The surface covered by this nanobody was almost entirely helical, with polar and nonpolar side chains lying close together. It belonged to a RelE/ParE family toxin from a type II toxin-antitoxin system of Gammaproteobacteria.

Target sequence: MMRVIYLESYQLSMELVIEHNASRHPENLPGHIDKLSEIQAAFETQVTENPKSCPVNYDLERYFGLQFREYHKDGYRILYRVDDSKAVIVTFIFMSQFQKTSRLLEQFVFRR

Starting nanobody (VHH, 121 residues): QWQLVESGGGLVQAGGSLRLSCTASGFTGIILGMAWYRQTAGNEREWVAFIGLRGGPHYAKSVKGRFTISRDNAKNTVYLQMNSLKPEDTAVYYCATAENRRGLLRGFEYWGQGTPVTVSS

Predicted complex (target, then binder):
Amino acid sequence: MMRVIYLESYQLSMELVIEHNASRHPENLPGHIDKLSEIQAAFETQVTENPKSCPVNYDLERYFGLQFREYHKDGYRILYRVDDSKAVIVTFIFMSQFQKTSRLLEQFVFRR
Amino acid sequence: QWQLVESGGGLVQAGGSLRLSCTASGFTGIILGMAWYRQTAGNEREWVAFIGLRGGPHYAKSVKGRFTISRDNAKNTVYLQMNSLKPEDTAVYYCATAENRRGLLRGFEYWGQGTPVTVSS
């Protein structure tokens, strides 16, 4: 079974999602964090059992030269790659459905 | 083994001030942020304030303008400066946190023992 590796970019992007929700609905903070935890658990279950089940984002491949796959659940997306040679799944970004993926990659992964 | 330790509670007259602190230790993952809650007997815990790892502070309407949450990352400590205290602020104050352990997000499952605050009229 493949290991899931969570990059610092994933952790920082998740913090951004939490802070955005807290700025609008601070009283719902525990419920929001519980929801994100459930999404992450569902993601791990799916991708460890079937790493290539989520669609490839071809626009990102064209822009960055790397194959990224996207998991979608409940208005959120997780951007990841499969490294077959090391038998690992590398997670890059956690985002809401309305955020721009390329901007988050530039900000947290490629620092441009 | 993890710990969250609150301190700074006590008895104070209405209009007075207290500074609470919460120090986290023994966590193996990244602490995403810390929140203050308060509880009176027979009621559910009420959210008071939150400060994130990278974001600014957030407050419940009942305390905004009177309470200030701040963070000292070097000491892994969060403070709640409580000014203009009212008898309604009487409660046991708890700090709580969520943890991201190697990508595994644990919700607000980590709570301190609580520090009692009594505001007399």
């Amino acid at each position: 079974m493949m290991r899931v590796i969570y990059l610092e970019s994933y952790q920082l992007s998740m913090e951004l999602v939490i802070e955005h929700n807290a700025s609008r609905h601070p009283e719902n903070l525990p419920g929001h964090i519980d929801k994100l935890s459930e999404i992450q658990a569902a993601f791990e279950t799916q991708v460890t059992e079937n790493p290539k089940s989520c669609p490839v984002n071809y626009d990102l491949e064209r822009y960055f030269g790397l194959q990224f796959r996207e998991y979608h659940k409940d208005g959120y997306r997780i951007l990841y790659r499969v490294d077959d040679s090391k038998a690992v799944i590398v997670t890059f970004i956690f985002m809401s459905q309305f955020q721009k993926t390329s901007r988050l990659l530039e900000q947290f992964v490629f620092r441009r | 083994q993890w710990q969250l330790v609150e301190s700074g509670g006590g008895l104070v007259q209405a209009g007075g001030s207290l500074r609470l602190s919460c120090t986290a230790s023994g966590f193996t993952g990244i602490i995403l942020g810390m929140a203050w809650y308060r509880q009176t007997a027979g009621n559910e815990r009420e959210w008071v304030a939150f400060i994130g790892l990278r974001g600014g502070p957030h407050y419940a309407k009942s305390v905004k303008g009177r309470f200030t949450i701040s963070r000292d990352n070097a000491k892994n400590t969060v403070y709640l400066q409580m000014n203009s205290l009212k008898p309604e602020d009487t409660a046991v104050y708890y700090c709580a946190t969520a943890e991201n352990r190697r990508g595994l997000l644990r919700g607000f499952e980590y709570w301190g023992q609580g520090t009692p605050v009594t505001v007399s009229s």

All structures and effects on binding were computed, and none was tested by experiment. Residues are numbered sequentially along each chain, without an antibody numbering scheme. Every mutation was made in the binder, whose three binding loops are called CDR1, CDR2 and CDR3. Each variant was built on and compared with the reference, the best design up to that point, which was initially the starting nanobody.

H58V+L104Y was predicted to make binding weaker. It replaced a CDR2 histidine with a small branched side chain and a CDR3 leucine with a larger aromatic one. Neither the starting nanobody nor this variant could be placed reliably on the target, so no contact could explain the loss.

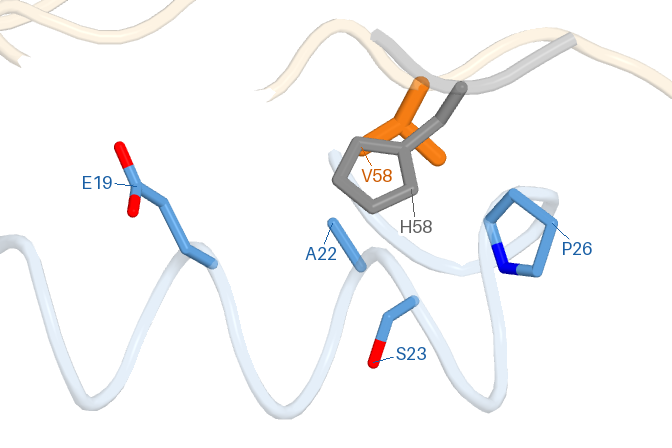
Binder mutation H58V beside target Glu19, Ala22, Ser23 and Pro26, with the old side chain in gray, the new one in orange and target residues in blue. Dashes in these pictures mark polar contacts in a single prediction; some don't hold up in repeat predictions, and the text doesn't count them.

For L32F+H58Y, predicted affinity stayed about level with the reference. Phenylalanine in CDR1 and tyrosine in CDR2 added aromatic surface, but the binding geometry remained uncertain and neither was kept.

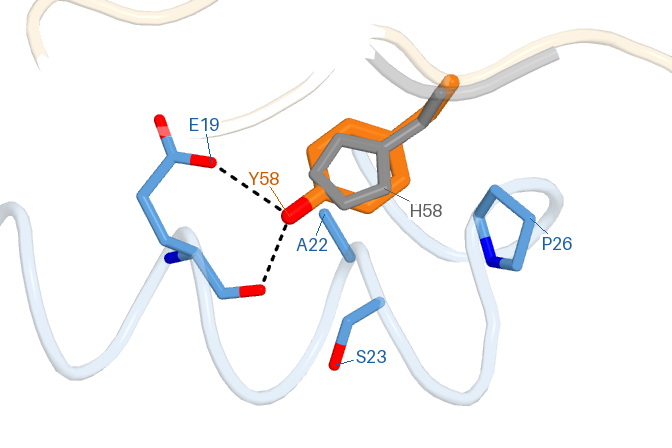
H58Y with target Glu19, Ala22, Ser23 and Pro26.

With H58Y+L104G, the modelled binder held the target about as firmly as before. The same tyrosine was now paired with removal of a CDR3 side chain. Again no dependable arrangement emerged, and the reference stood.

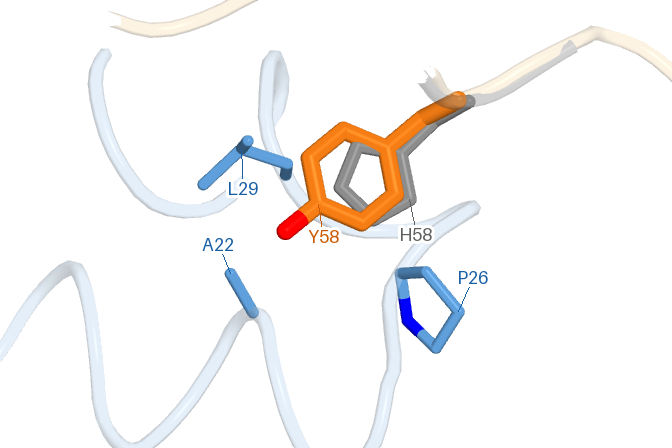
H58Y near target Ala22, Pro26 and Leu29, with the old binder superimposed on the new pose.

Once A98R+G107Q was made, the computed grip was looser than that of the reference. Two small CDR3 residues became long and polar, which demanded more room, although the complex was too uncertain to establish crowding as the cause.

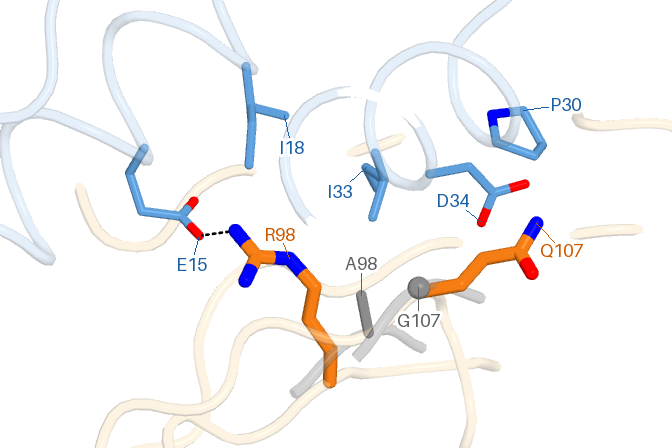
A98R+G107Q with target Glu15, Ile18, Pro30, Ile33 and Asp34.

Given F50N+G55R, the variant was expected to fall short of the reference. CDR2 lost an aromatic ring and exchanged a flexible glycine for a charged residue. There were no trustworthy contacts to show which mattered.

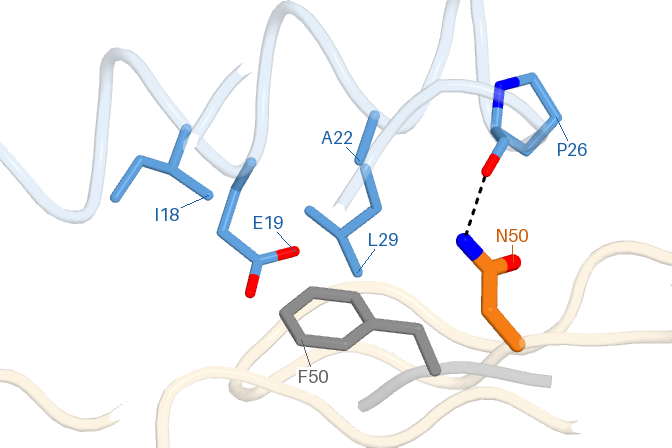
F50N with target Ile18, Glu19, Ala22, Pro26 and Leu29.

According to the prediction, L53A+G55P would weaken binding. Alanine reduced the nonpolar surface of CDR2 and proline restricted its backbone. Either might have been costly, but the binder's placement remained unresolved.

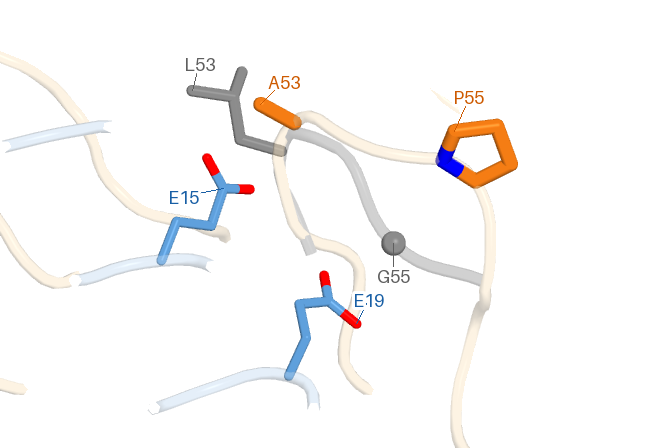
L53A+G55P with target Glu15 and Glu19.

For N100R+L105Y, computed affinity fell. CDR3 gained a positive charge and traded an aliphatic side chain for an aromatic one, without settling into a position from which the decline could be explained.

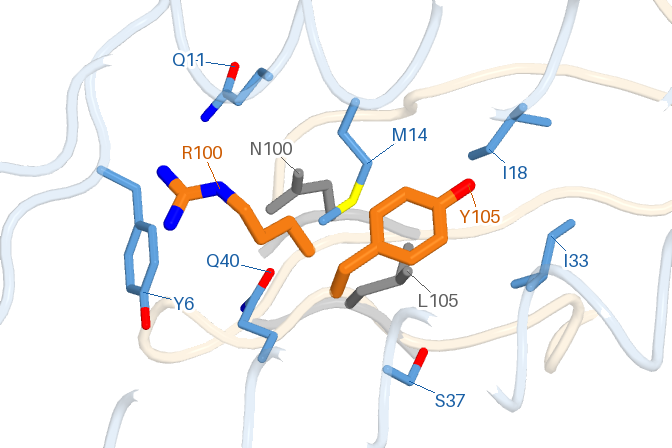
N100R+L105Y among target Tyr6, Gln11, Met14, Ile18, Ile33, Ser37 and Gln40.

With R102I+G103V, the binder was predicted to hold the target less firmly. Two adjacent beta-branched residues may have stiffened CDR3 unfavorably, though no reliable interface was available to support that reading.

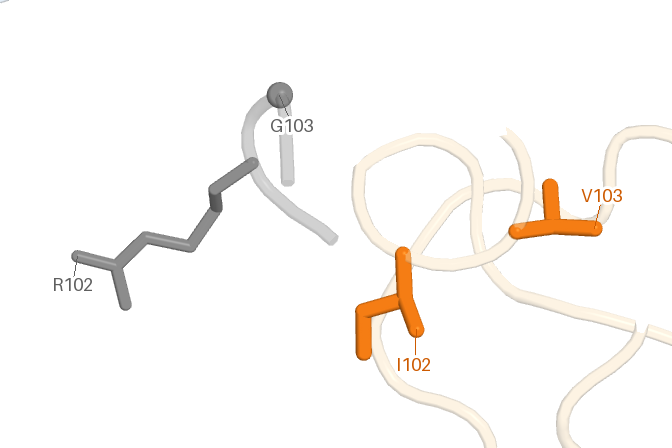
R102I+G103V with the old binder superimposed on the new pose and no target residue near enough to draw.

Once L53R+N100F was made, the modelled binder gripped the target far more tightly than the reference did. Whereas Leu53 and Asn100 had no assignable partners, Arg53 in CDR2 formed a salt bridge with target Glu15, and Phe100 in CDR3 rested against target Gln11, Met14 and Glu15. Two loops thus converged on one stretch of helix, one supplying a complementary charge and the other a ring suited to methionine and the hydrocarbon portions of its neighbours. This plausibly anchored the binder, although the contributions were not separated. The variant became the reference.

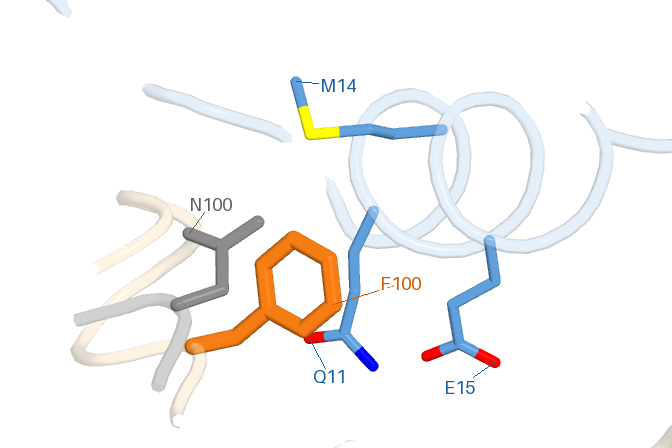
N100F with target Gln11, Met14 and Glu15.

Given R53N+G107Y, binding was expected to fall far short of this new reference. Binder Arg53 had paired with target Glu15, while Gly107 in CDR3 had only grazed target Ile33 and Asp34. The variant no longer had a well-defined placement. Neutral asparagine could not preserve the salt bridge, and tyrosine may have been too large for the glycine's place, so either could have been responsible.

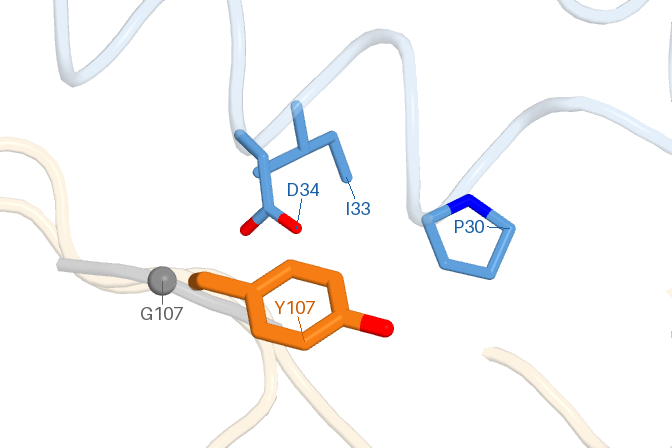
G107Y with target Pro30, Ile33 and Asp34.

I30L+F50Y was predicted to make little difference to binding. In CDR1, Ile30 had brushed target Gln11, and leucine made similarly faint contact with Gln11 and Glu15. In CDR2, Tyr50 preserved the phenylalanine's packing against target Ala22 and Leu29 and added a hydrogen bond to Glu19. That bond may only have repaid the cost of taking polar groups out of water. Neither mutation was retained.

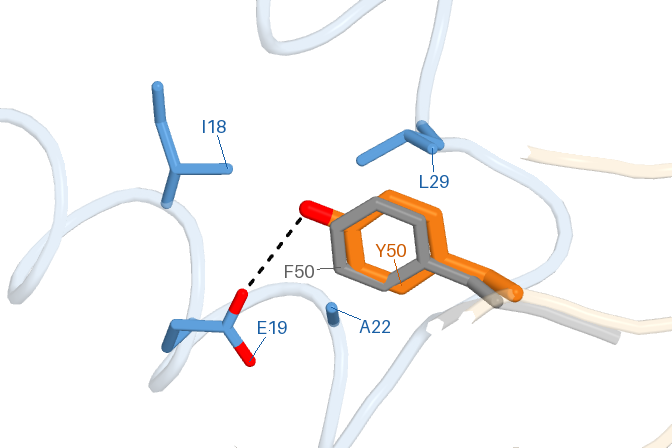
F50Y with target Ile18, Glu19, Ala22 and Leu29.

For L105I+F108Y, both in CDR3, modelled affinity dropped. Ile105 kept the leucine's contacts with target Met14, Ile33 and Leu36 and its backbone hydrogen bond to Gln40, adding packing and a backbone bond at Ser37. Tyr108 met target Leu29, Pro30 and Ile33 as phenylalanine had, and binder Gly103 gained a backbone bond to target Gln40. The contacts therefore did not explain the decline.

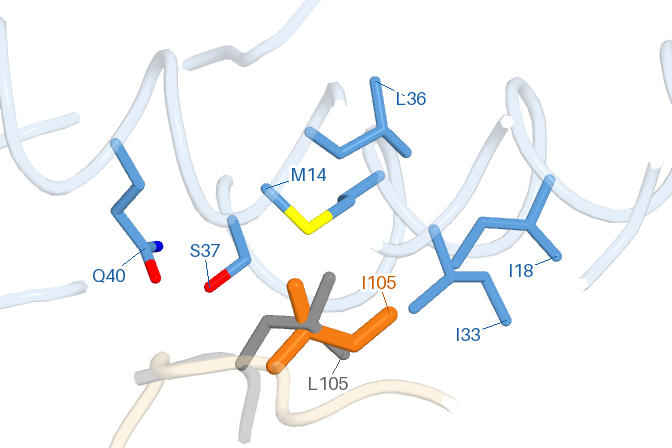
L105I with target Met14, Ile18, Ile33, Leu36, Ser37 and Gln40.

With G55I+R102Q, the binder held the target more firmly in the prediction. Gly55 in CDR2 had scarcely reached target Glu19, whereas isoleucine lay across Glu15, Ile18 and Glu19. Beside it, binder Arg54 gained contact with target Glu15, and the backbone of binder Gly56 formed a hydrogen bond to target Glu19. Framework Trp47 also reached target Pro30, while binder Ala98 and Phe108 lost contact with target Ile33 and Leu29, respectively. Position 102 in CDR3 only skimmed target Tyr6 before and after, making a better-seated CDR2 the likelier explanation, though Ile55 was not tested alone. Both mutations were carried into the new reference.

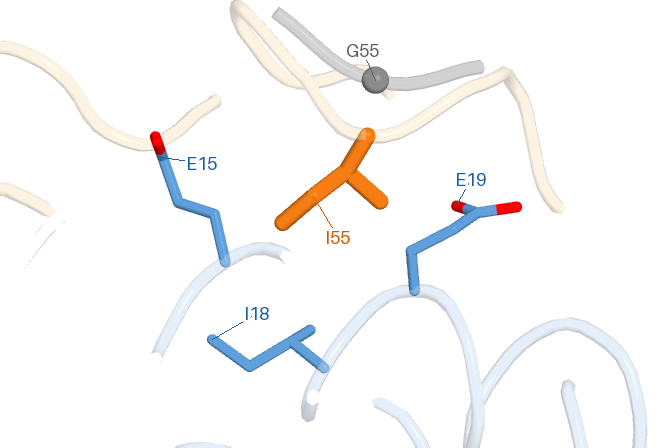
G55I near target Glu15, Ile18 and Glu19, with the old binder superimposed on the new pose.

Once L32W+R106Q was introduced, the predicted grip loosened. Trp32 in CDR1 met the same target residues as leucine, namely Glu15, Ile18 and Ile33, while Gln106 in CDR3 lost the arginine's marginal contact with target Ser37. Binder His58 gained contact with target Pro26, but the backbone bonds from binder Gly56 to target Glu19 and from binder Leu105 to target Ser37 disappeared. The bulky indole may have displaced the neighbouring loops.

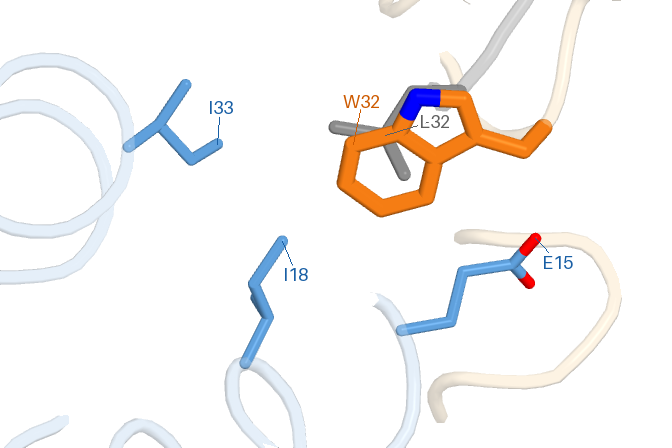
L32W with target Glu15, Ile18 and Ile33.

Given H58D+G107L, the variant was expected to bind far less well than the reference. Binder His58 had hydrogen-bonded to target Glu19 and leaned on Ala22 and Leu29, while binder Gly107 had lain just within reach of target Ile33, Asp34 and Ser37. The variant could not be positioned with confidence. Repulsion between aspartate and Glu19, crowding by leucine, or both were plausible causes.

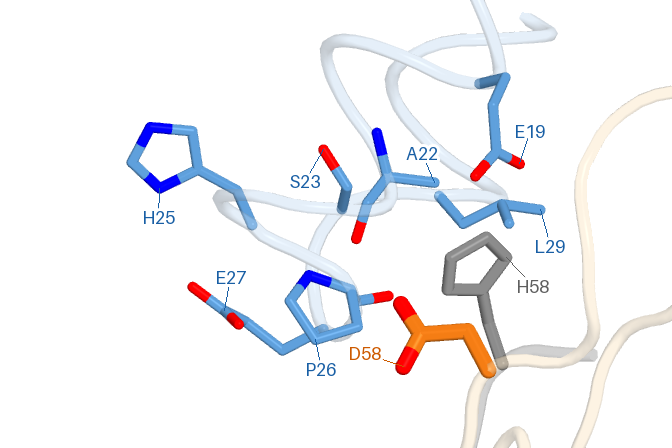
H58D near target Glu19, Ala22, Pro26, Glu27 and Leu29, with the variant superimposed on the earlier design's pose.

As modelled, H58Y+F100L would make binding much weaker. Tyr58 contacted target Ala22 and Ser23 but lacked the histidine's bond to Glu19 and its contact with Leu29. Leu100 retained target Gln11 while giving up Met14 and Glu15, suggesting that it could not span the patch covered by the ring. Binder Leu32, Arg54 and Gly56 also lost their respective packing against target Ile18, packing against Glu15 and bond to Glu19. New backbone bonds from binder Gly103 and Phe108 to target Gln40 and Asp34 apparently did not compensate.

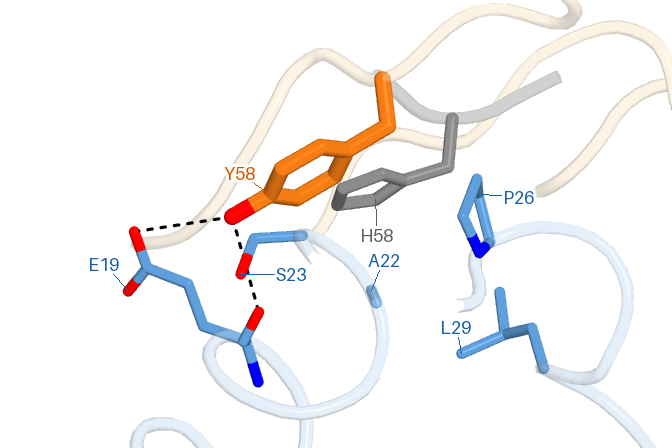
H58Y with target Glu19, Ala22, Ser23, Pro26 and Leu29.

For G56L+G103A, predicted affinity declined. Leu56 in CDR2 made no lasting target contact, forfeiting the glycine's backbone bond to Glu19. Ala103 in CDR3 settled against target Tyr6, where glycine had only brushed Tyr6, Tyr10, Gln11 and Gln40. Binder Arg54 shifted its packing from target Leu12 and Glu15 to Glu19, and binder Leu32 also left Glu15. Glycine at position 56 may have permitted a backbone shape that leucine could not readily adopt.

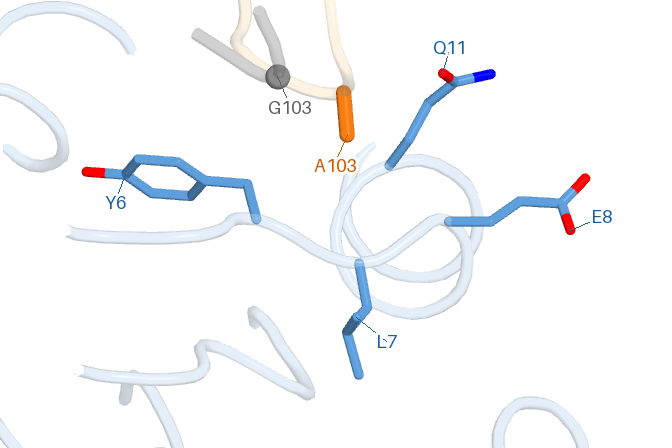
G103A with target Tyr6, Leu7, Glu8 and Gln11.

With G52S+H58Y, the computed hold on the target was far less firm. Position 52 in CDR2 had no persistent target partner as either residue. Tyr58 lay against target Ala22, Pro26 and Leu29, but the hydrogen bonds to Glu19 from binder positions 56 and 58 were both lost. Tyrosine may have disturbed a seated CDR2, a cost that would have gone unseen in the earlier, poorly placed variants, although serine could also have altered the loop.

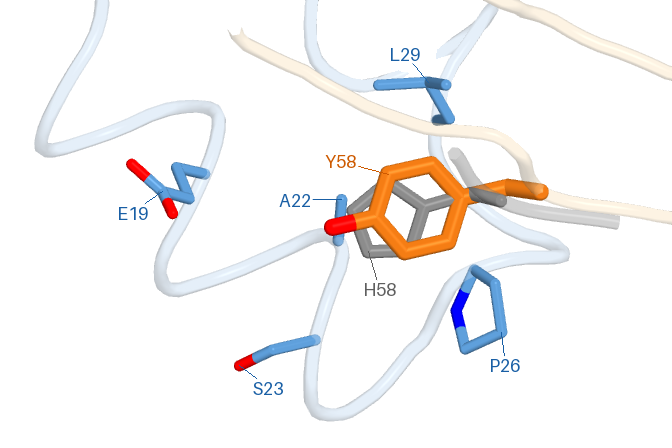
H58Y alongside target Glu19, Ala22, Ser23, Pro26 and Leu29.

Once H58V+G103Q was made, the binder was predicted to grip about as tightly as the reference. Val58 contacted target Pro26 and Leu29, giving up Ala22 and the bond to Glu19, while Gln103 replaced the glycine's glancing contacts with packing against target Tyr6, Leu7, Glu8 and Gln11. Binder Leu32, Trp47 and Arg54 lost contact with target Ile18, Pro26 and Leu12, respectively, but Arg54 gained packing and a salt bridge at Glu19. That bridge or the glutamine's contacts may have offset the missing histidine. The reference was unchanged.

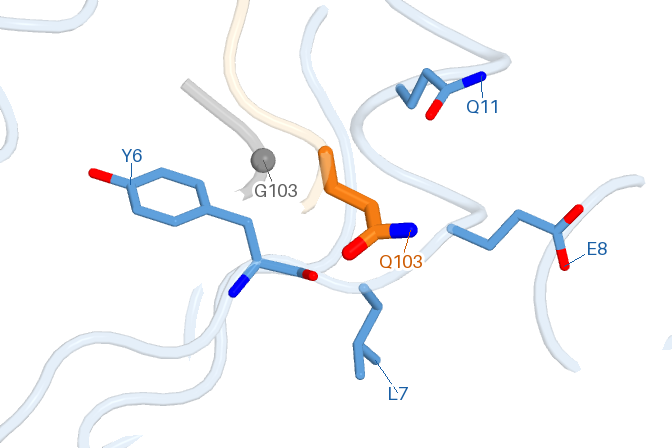
G103Q with target Tyr6, Leu7, Glu8 and Gln11.

The best design overall was L53R+G55I+N100F+R102Q. It was predicted to bind far better than the starting nanobody, through an interface modelled with moderate confidence.

Final sequence: QWQLVESGGGLVQAGGSLRLSCTASGFTGIILGMAWYRQTAGNEREWVAFIGRRIGPHYAKSVKGRFTISRDNAKNTVYLQMNSLKPEDTAVYYCATAEFRQGLLRGFEYWGQGTPVTVSS

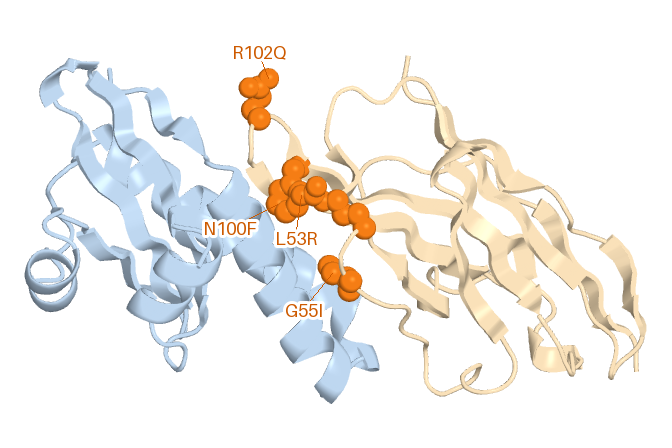
The final complex, with the target in pale blue, the binder in pale orange and side chains that differ from the start as orange spheres.

Taken together, the predictions favored a binder that met the target's Glu15 and Glu19 with positive charge and hydrogen bonds while covering the nonpolar surface beside them. In CDR2, this meant arginines at 53 and 54 pairing with Glu15, an aliphatic isoleucine at 55, and Gly56 and His58 bonding to Glu19. In CDR3, it meant an aromatic Phe100 over target Gln11, Met14 and Glu15, and Leu105 against target Met14 and Ile33, with its backbone bonded to Ser37 and Gln40. The binder's hydrophobic Leu32, Trp47, Phe50 and Phe108 covered the target patch formed by Ile18, Pro26, Leu29, Pro30 and Ile33, and binder Leu104 reached target Tyr6 and Gln40.

Because mutations came in pairs, the warnings for individual positions remained inferences. The predictions disfavored variants that removed binder Arg53 or Phe100, added bulk at 32, 52, 56 or 107, or put aspartate or tyrosine at 58 once the interface was established. Even the conservative L105I+F108Y was unfavorable. Extra contacts alone did not assure a predicted gain, and every variant that lost the backbone bond from binder Gly56 to target Glu19 fell behind the reference.